A patch of protein surface that mixes greasy side chains with acidic ones poses an awkward problem. A binder has to shield the hydrocarbon from water without stranding a carboxylate or bringing its own negative charge too close. The site here, on a ChrR-like cupin domain-containing protein from Sphingomonadales, was such a patch, mostly helical with loops alongside. Every structure and binding verdict below came from computation, not from experiment.

The target sequence: MKTAEPVPFQEEENAMSSNAIKVIRKADGDWLDLTGKVPGAEGVSIRMHDVDQDTGRVVMSVRFEPDAKMPRHSHHCTALAYTLSGRWAYDDGSYSEGDLVLESVGNNHLPWSDIGTEMLLVFESPNGQYLDNQLEDGTCFHLGMPFFSAVAEMSASEWETAEVLGLVEMIPEMRAA

The starting design, a 63-residue minibinder: MFEVYAPLFRRQFEREGVSAEDAADLVRRTIEELKSSDAASQEAFLANPDRYAREAARRYLRA

The two are predicted to dock like this:
């Protein structure tokens, strides 16, 4: 690779702002098993990539084992879900490798997968609210910025001993978005 | 409750230049300070834990 003649884009008036590039390598980060940590989750793991607390952007990978369970949830955030492998479904649609799902605030659904799946998720929320969840017994809780920000900094070994319920906000009912 | 944030504090302290040995002690002190602070301070922390940790590290390094 050769470079063209170096041409400054600006002549000394460059702002002090940072335009940092963050690279997350494929091997970076640990898969964190939500089974027994997040109420109602079985066979679901996440790998945190980035949490930008100022913008509310959360980037992670999610893995469902075959027949994994997650609670029904409502979004207080927008979501982008890109399917990396396998397949998964909501009540009224199914998605497979290469599909991109864009979700609006207010979406309520129960995700499931028969053969398992791995997907890249991007959430954006300006107020730190993300997912209200409802268990079959009616118990409701929220996964919000406190959850994602703490978990993003954990290794698998720290996760195994973490008292994660302190990061889950119990709420009296599912809230309208 | 705030103990689950120890990895966040450690990573932010190290990113700001606090040595690994000093970071362990600073994490403990910061969590105790946070636990004893008023509700408004705790809510400010939960809104942006990274900023709280960076400010704590910078205060330590200035001392």
């Amino acid at each position: 690779m050769k470079t063209a003649e170096p041409v400054p884009f600006q002549e000394e008036e460059n702002a002090m702002s940072s335009n940092a590039i963050k690279v997350i390598r494929k091997a970076d980060g640990d898969w964190l098993d939500l089974t027994g940590k997040v109420p109602g989750a079985e066979g679901v793991s996440i790998r945190m990539h980035d949490v930008d607390q100022d913008t509310g952007r959360v980037v992670m990978s999610v893995r469902f084992e075959p027949d994994a369970k997650m609670p029904r949830h409502s979004h207080h955030c927008t979501a982008l879900a890109y399917t990396l492998s396998g397949r998964w479904a909501y009540d009224d649609g199914s998605y497979s490798e290469g599909d991109l799902v864009l979700e609006s605030v207010g979406n309520n659904h129960l995700p499931w997968s028969d053969i398992g799946t791995e997907m890249l998720l991007v959430f954006e929320s300006p107020n730190g609210q993300y997912l209200d969840n409802q268990l079959e017994d009616g118990t409701c809780f929220h996964l919000g910025m406190p959850f994602f920000s703490a978990v993003a900094e954990m290794s698998a070994s720290e996760w195994e001993t973490a008292e994660v319920l302190g990061l889950v906000e119990m709420i009296p009912e599912m809230r309208a978005a | 409750m705030f103990e689950v944030y120890a990895p966040l504090f450690r990573r932010q302290f190290e990113r700001e230049g606090v040595s690994a040995e000093d970071a362990a002690d600073l994490v403990r002190r910061t969590i105790e300070e946070l636990k004893s602070s008023d509700a408004a301070s705790q809510e400010a922390f939960l809104a942006n834990p990274d900023r709280y940790a960076r400010e704590a590290a910078r205060r330590y390094l200035r001392a």

The binder's first helix lay across the site. Its Val4, Tyr5, Pro7 and Leu8 supplied nonpolar surface, while its Arg10, Arg11 and Arg15 faced the target's Glu153 and Glu158. Further along, binder residues 48 to 50 met a target loop at Gln53 and Asp54. Each mutant was built from and compared with the best design so far, the incumbent.

The first mutant was P49R, in the binder's fourth helix, where Pro49 rested against the target's Gln53. According to the structural model, P49R greatly decreased binding. The mutant could not be placed on the target with confidence, leaving no new contacts to read. A small, rigid ring may have suited this spot better than a long, charged chain.

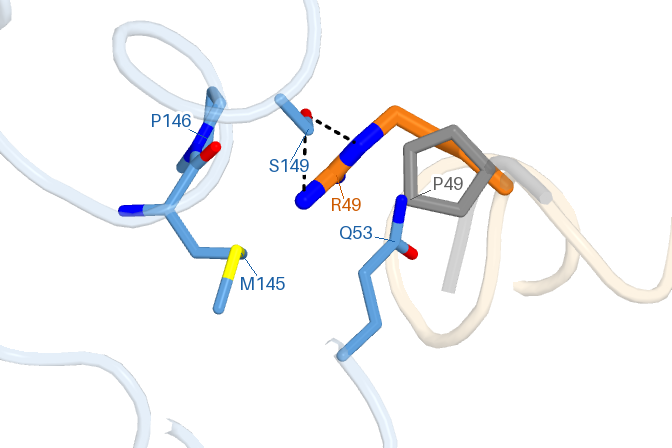
P49R with the binder's old side chain in gray, its new one in orange, and the target's Gln53, Met145, Pro146 and Ser149 in blue. In every panel, a dashed line is a polar contact in that particular model; the description keeps to bonds found in a majority of the models.

R11A shortened the binder's Arg11, which lay against the target's Glu153. I'd call R11A a heavy loser for predicted binding. Again no reliable complex emerged. Alanine has neither reach nor positive charge, and both plausibly mattered beside a glutamate.

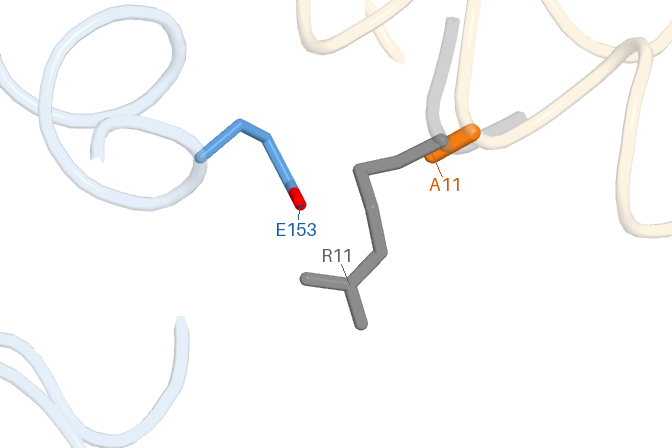
R11A overlaid on the incumbent's pose, beside the target's Glu153.

P7D replaced the binder's Pro7, whose ring touched the target's Glu153, Met154 and Glu158. The P7D variant was predicted to be a far weaker binder than the incumbent, and its position on the target was uncertain. It probably lost the fit of the ring, and a carboxylate between glutamates could have added repulsion.

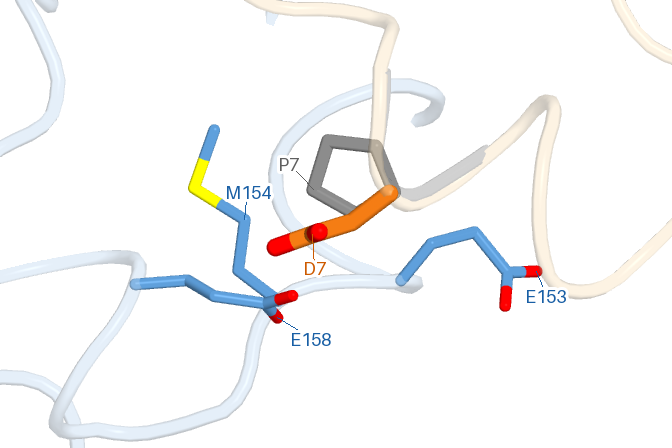
P7D overlaid on the incumbent's pose, with the target's Glu153, Met154 and Glu158.

D50S changed the binder's Asp50, which leaned on the target's Gln53 and hydrogen-bonded to it, including through the backbone. It also sat near the target's Glu153. In the D50S variant, computed recognition of the target was greatly improved, and this became the incumbent. Ser50 kept the hydrogen bonding, and the binder's Asn48 moved against Gln53. Elsewhere, the binder's Tyr5 lost a hydrogen bond to the backbone of the target's Pro146, and Pro7 lost touch with Glu153. The likely benefit was that serine could satisfy Gln53 without holding a negative charge near a glutamate.

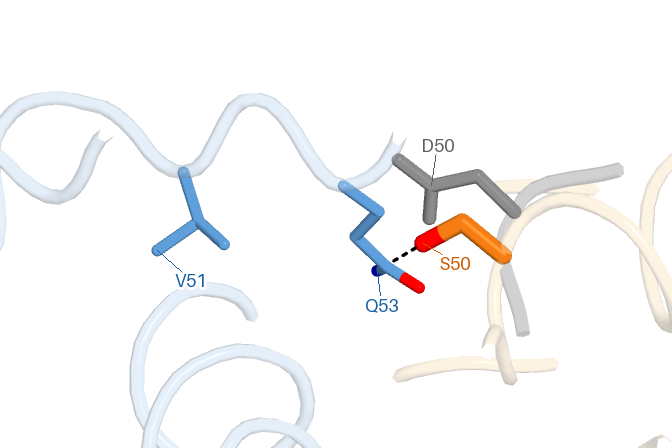
D50S beside the target's Val51 and Gln53.

V4I+A47F altered the binder's Val4, which touched the target's Leu167, and its Ala47, which only grazed the target's Met145. The structural model indicated that the pair sharply decreased binding. Ile4 reached the target's Met154 as well as Leu167, and Phe47 met the target's Asn127. Those added contacts did not explain the loss, and neither edit could be blamed individually.

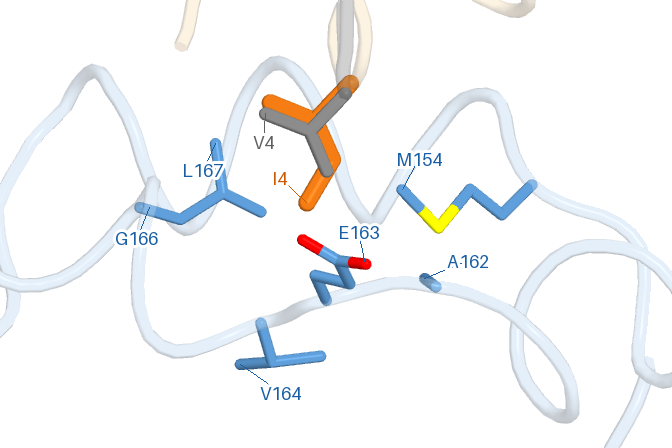
The V4I edit among the target's Met154, Ala162, Glu163, Val164, Gly166 and Leu167.

P7L returned to the binder's Pro7, now in contact with the target's Met154 and Glu158. I'd call P7L a loser by a wide margin for modelled binding. No dependable pose was found. Since leucine is nonpolar and uncharged, the result suggested that this position depended on proline's compact shape or its constraint on the backbone.

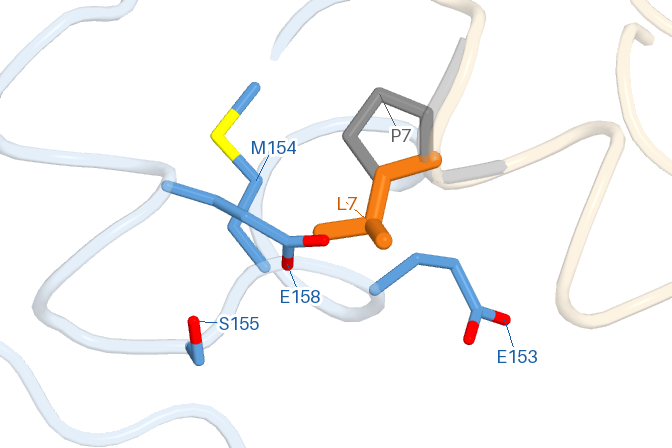
P7L overlaid on the incumbent's pose, with the target's Glu153, Met154, Ser155 and Glu158.

R11K exchanged one positive side chain for another. In this incumbent, the binder's Arg11 lay along the target's Glu153, hydrogen-bonded to its backbone and formed a salt bridge with Glu158. The R11K variant was expected to be a much weaker binder, and it had no trustworthy placement. Arginine's broad guanidinium group can engage several partners at once, which lysine's single amino group may have been unable to match.

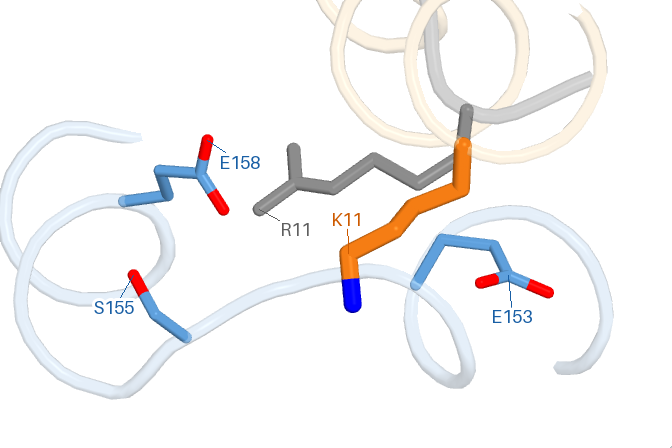
R11K near the target's Glu153, Ser155 and Glu158.

V4L+Y5F changed neighbors in the binder's first helix. Val4 touched the target's Leu167, and Tyr5 covered its Pro146, Ala150 and Leu167. In the V4L+Y5F variant, predicted recognition improved over the incumbent, and both edits were carried forward alongside D50S. Leu4 spread across the target's Ala162, Glu163, Gly166 and Leu167, while Phe5 kept tyrosine's partners. The binder's Pro7 regained Glu153, although its Arg11 lost the salt bridge to Glu158. Leucine's longer reach may have filled the surface better, and tyrosine's hydroxyl, having already lost its hydrogen bond to Pro146, may have been expendable. The credit belonged to the pair.

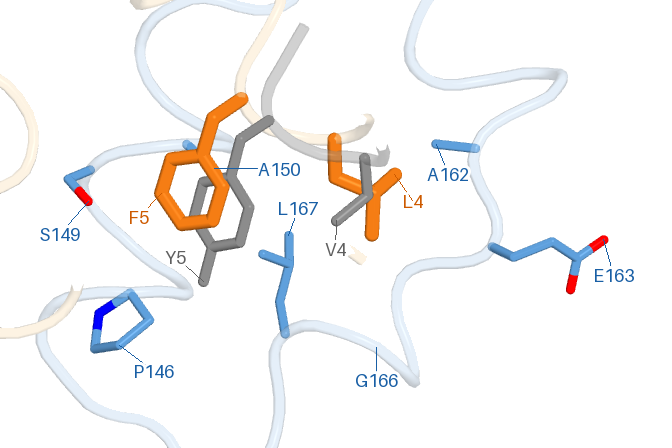
V4L+Y5F with the target's Pro146, Ser149, Ala150, Ala162, Glu163, Gly166 and Leu167.

L4Y+A47E replaced the binder's new Leu4, with its contacts to Ala162, Glu163, Gly166 and Leu167, and its Ala47, at the fringe of the target's Met145. According to the structural model, these edits decreased binding severely. The resulting complex was too uncertain to interpret. Tyrosine may have been too bulky, or glutamate unwelcome near an acidic target surface, but this mutant could not separate those possibilities.

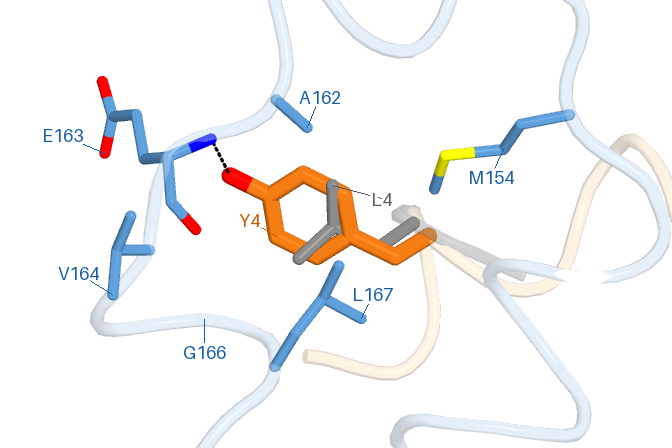
The L4Y edit among the target's Met154, Ala162, Glu163, Val164, Gly166 and Leu167.

A39P put proline into the binder's third helix, where Ala39 had no consistent contact with the target. I'd call A39P about neutral for predicted binding, and the incumbent stayed. Pro39 also remained clear of the target. Proline often disrupts helices, but this position apparently accommodated it.

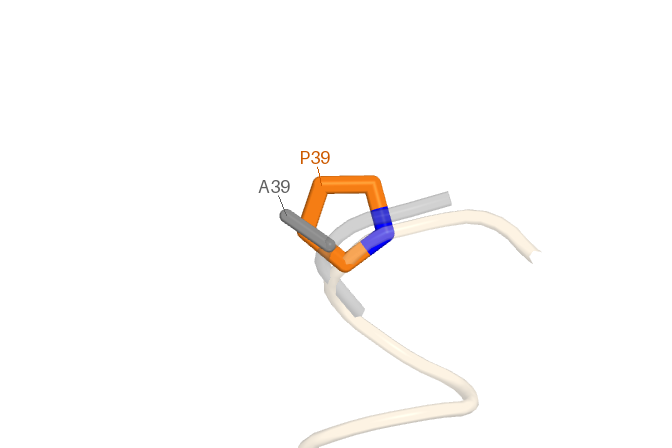
A39P, with no target residue close enough to draw.

P7V+R11E changed the binder's Pro7, which touched the target's Glu153, Met154 and Glu158, and its Arg11, which now both lay against Glu153 and formed a salt bridge with it. The P7V+R11E variant was computed to be a far weaker binder, with no convincing docked arrangement. Reversing the charge beside Glu153 probably created repulsion, and losing the proline may have hurt too. Their separate costs were unknown.

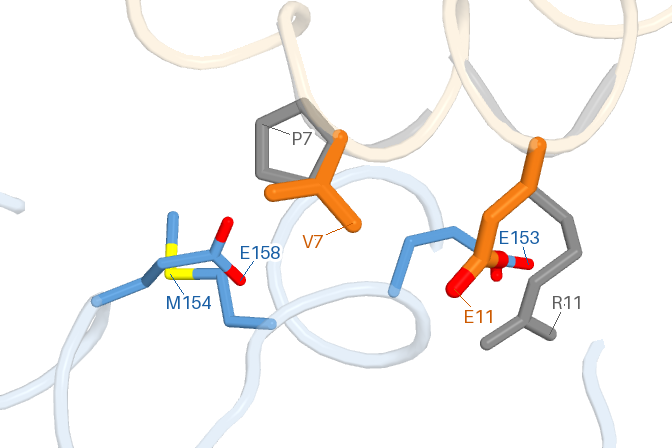
P7V+R11E overlaid on the incumbent's pose, with the target's Glu153, Met154 and Glu158.

R11K then came up again, this time in the design carrying Leu4 and Phe5, where the binder's Arg11 engaged only the target's Glu153. In this R11K variant, modelled recognition was about equal to that of the incumbent, which was retained. Lys11 preserved the salt bridge to Glu153. The contrast with the earlier R11K mutant suggested that lysine could manage a simple charge pair, but not a role that also involved Glu158 and the target backbone. The same edit could have very different effects in different backgrounds.

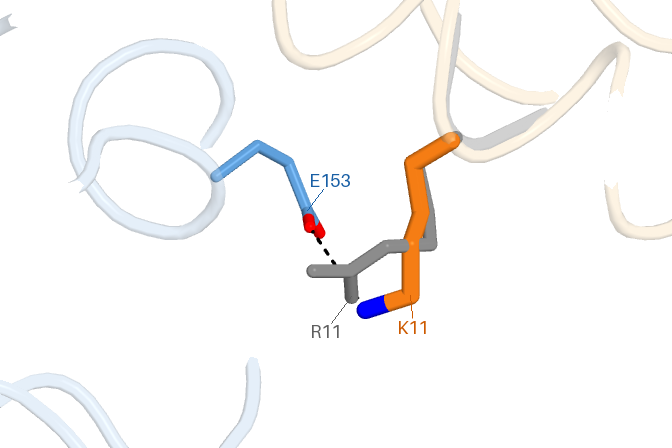
R11K beside the target's Glu153.

M1L changed the binder's N-terminal Met1, which touched the target's Gly166. By the structural model's account, M1L decreased binding. Leu1 contacted the target's Leu167 instead. Flexible, unbranched methionine may have settled more easily over the glycine, though the contacts alone gave no clear explanation.

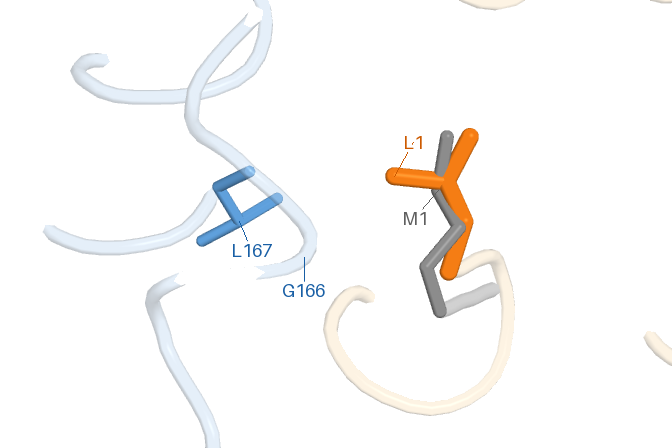
M1L near the target's Gly166 and Leu167.

R29E reversed a charge in the binder's second helix, where Arg29 had no lasting target partner. I'd call R29E essentially neutral for expected binding, and it was not kept. Glu29 found no partner either. Negative charge seemed tolerable when it stayed away from the interface.

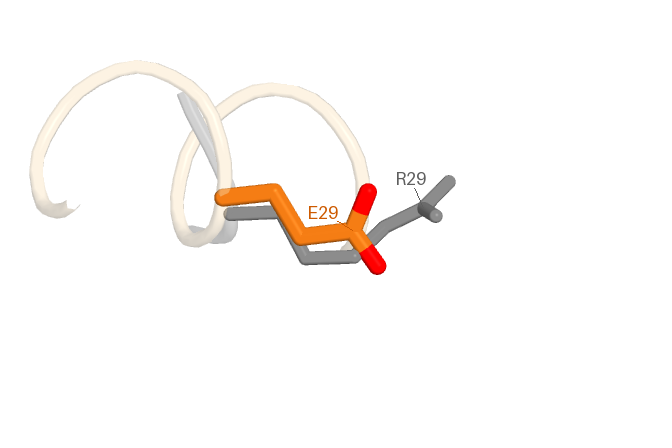
R29E, with no target residue within drawing distance.

A47Q lengthened the binder's Ala47, which just brushed the target's Met145. The A47Q variant was predicted to bind much as the incumbent did, so alanine stayed. Gln47 made the same marginal contact. This edge position evidently had room for a neutral polar chain, although that did not settle what phenylalanine or glutamate had done in the double mutants.

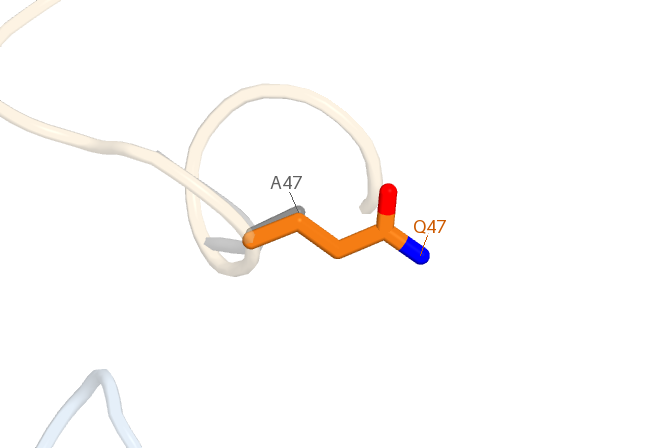
A47Q, with no target residue near enough to be shown.

Q12T edited the binder's first helix at Gln12, which made no regular contact with the target. In the Q12T variant, predicted recognition was improved, and it became the incumbent. Thr12 did not engage the target either, but the neighboring Arg11 recovered its salt bridge to the target's Glu158. The benefit was probably indirect, perhaps through a shift in how the helix presented that arginine.

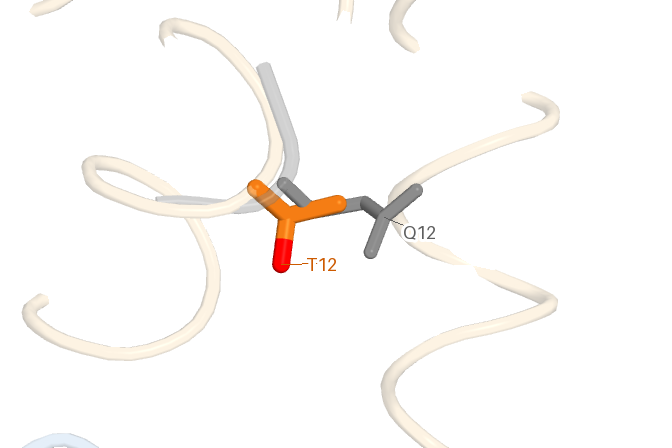
Q12T, with no target residue close enough to appear.

P7I placed a branched hydrocarbon at the binder's Pro7, which still touched the target's Glu153, Met154 and Glu158. According to the structural model, P7I decreased binding, and the incumbent stood. Ile7 kept the glutamates but lost Met154. The binder's Leu4 also came away from the target's Ala162, and its Arg11 no longer lay against Glu153. As with the other replacements here, the likely explanation was that proline seated this stretch of helix in a way the substitute could not.

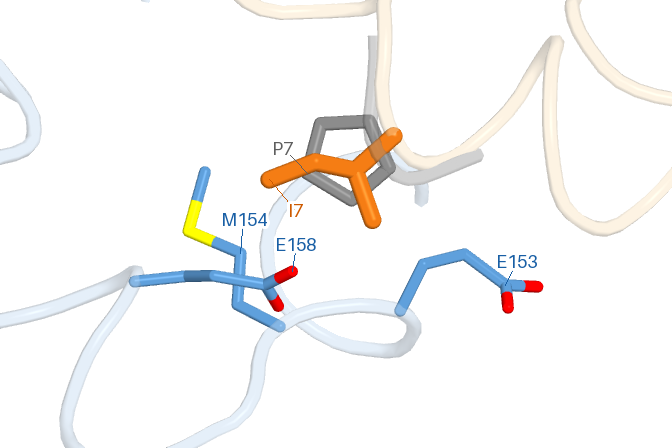
P7I with the target's Glu153, Met154 and Glu158.

The best design overall carried V4L+Y5F+Q12T+D50S. It was predicted to bind far better than the starting design, and its interface was modelled with confidence.

Its sequence: MFELFAPLFRRTFEREGVSAEDAADLVRRTIEELKSSDAASQEAFLANPSRYAREAARRYLRA

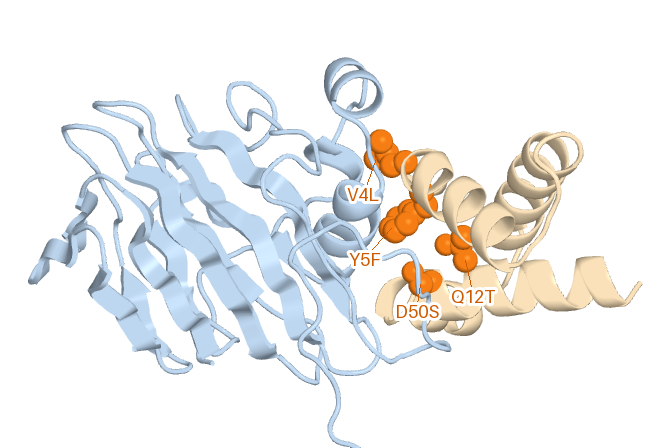
The final complex, with the target in pale blue, the binder in pale orange and the side chains that differ from the start as orange spheres.

The predictions favored a closely fitted nonpolar face on the binder's first helix. Leu4 covered the target's Ala162, Glu163, Gly166 and Leu167, and Phe5 covered Pro146, Ala150 and Leu167. The binder's Pro7 sat against Glu153, Met154 and Glu158, and every mutant that replaced it fared worse. Methionine was preferred to leucine at binder position 1. The binder's Leu8, on Ser149 and Glu153, and Leu46, on Pro146, completed the packing but were never varied.

Beside that face, the predictions favored positive charge toward the target's glutamates. Arginine was the safest choice at binder position 11, where it reached both Glu158 and the backbone of Glu153, apparently helped by Thr12. The binder's untested Arg10 and Arg15 paired with Glu158 and Glu153, respectively. In the second contact region, the models preferred proline at binder position 49, finally resting on the target's Ser149, and a small, neutral hydrogen-bonding serine at 50 for Gln53. The binder's Asn48 and Arg51 engaged the target's Asp54.

The computed results argued against acidic side chains near Glu153 and Glu158, against trimming Arg11, and against replacing either interface proline with something larger. Isoleucine or tyrosine at binder position 4 and phenylalanine or glutamate at 47 deserved caution, although each appeared only in a double mutant.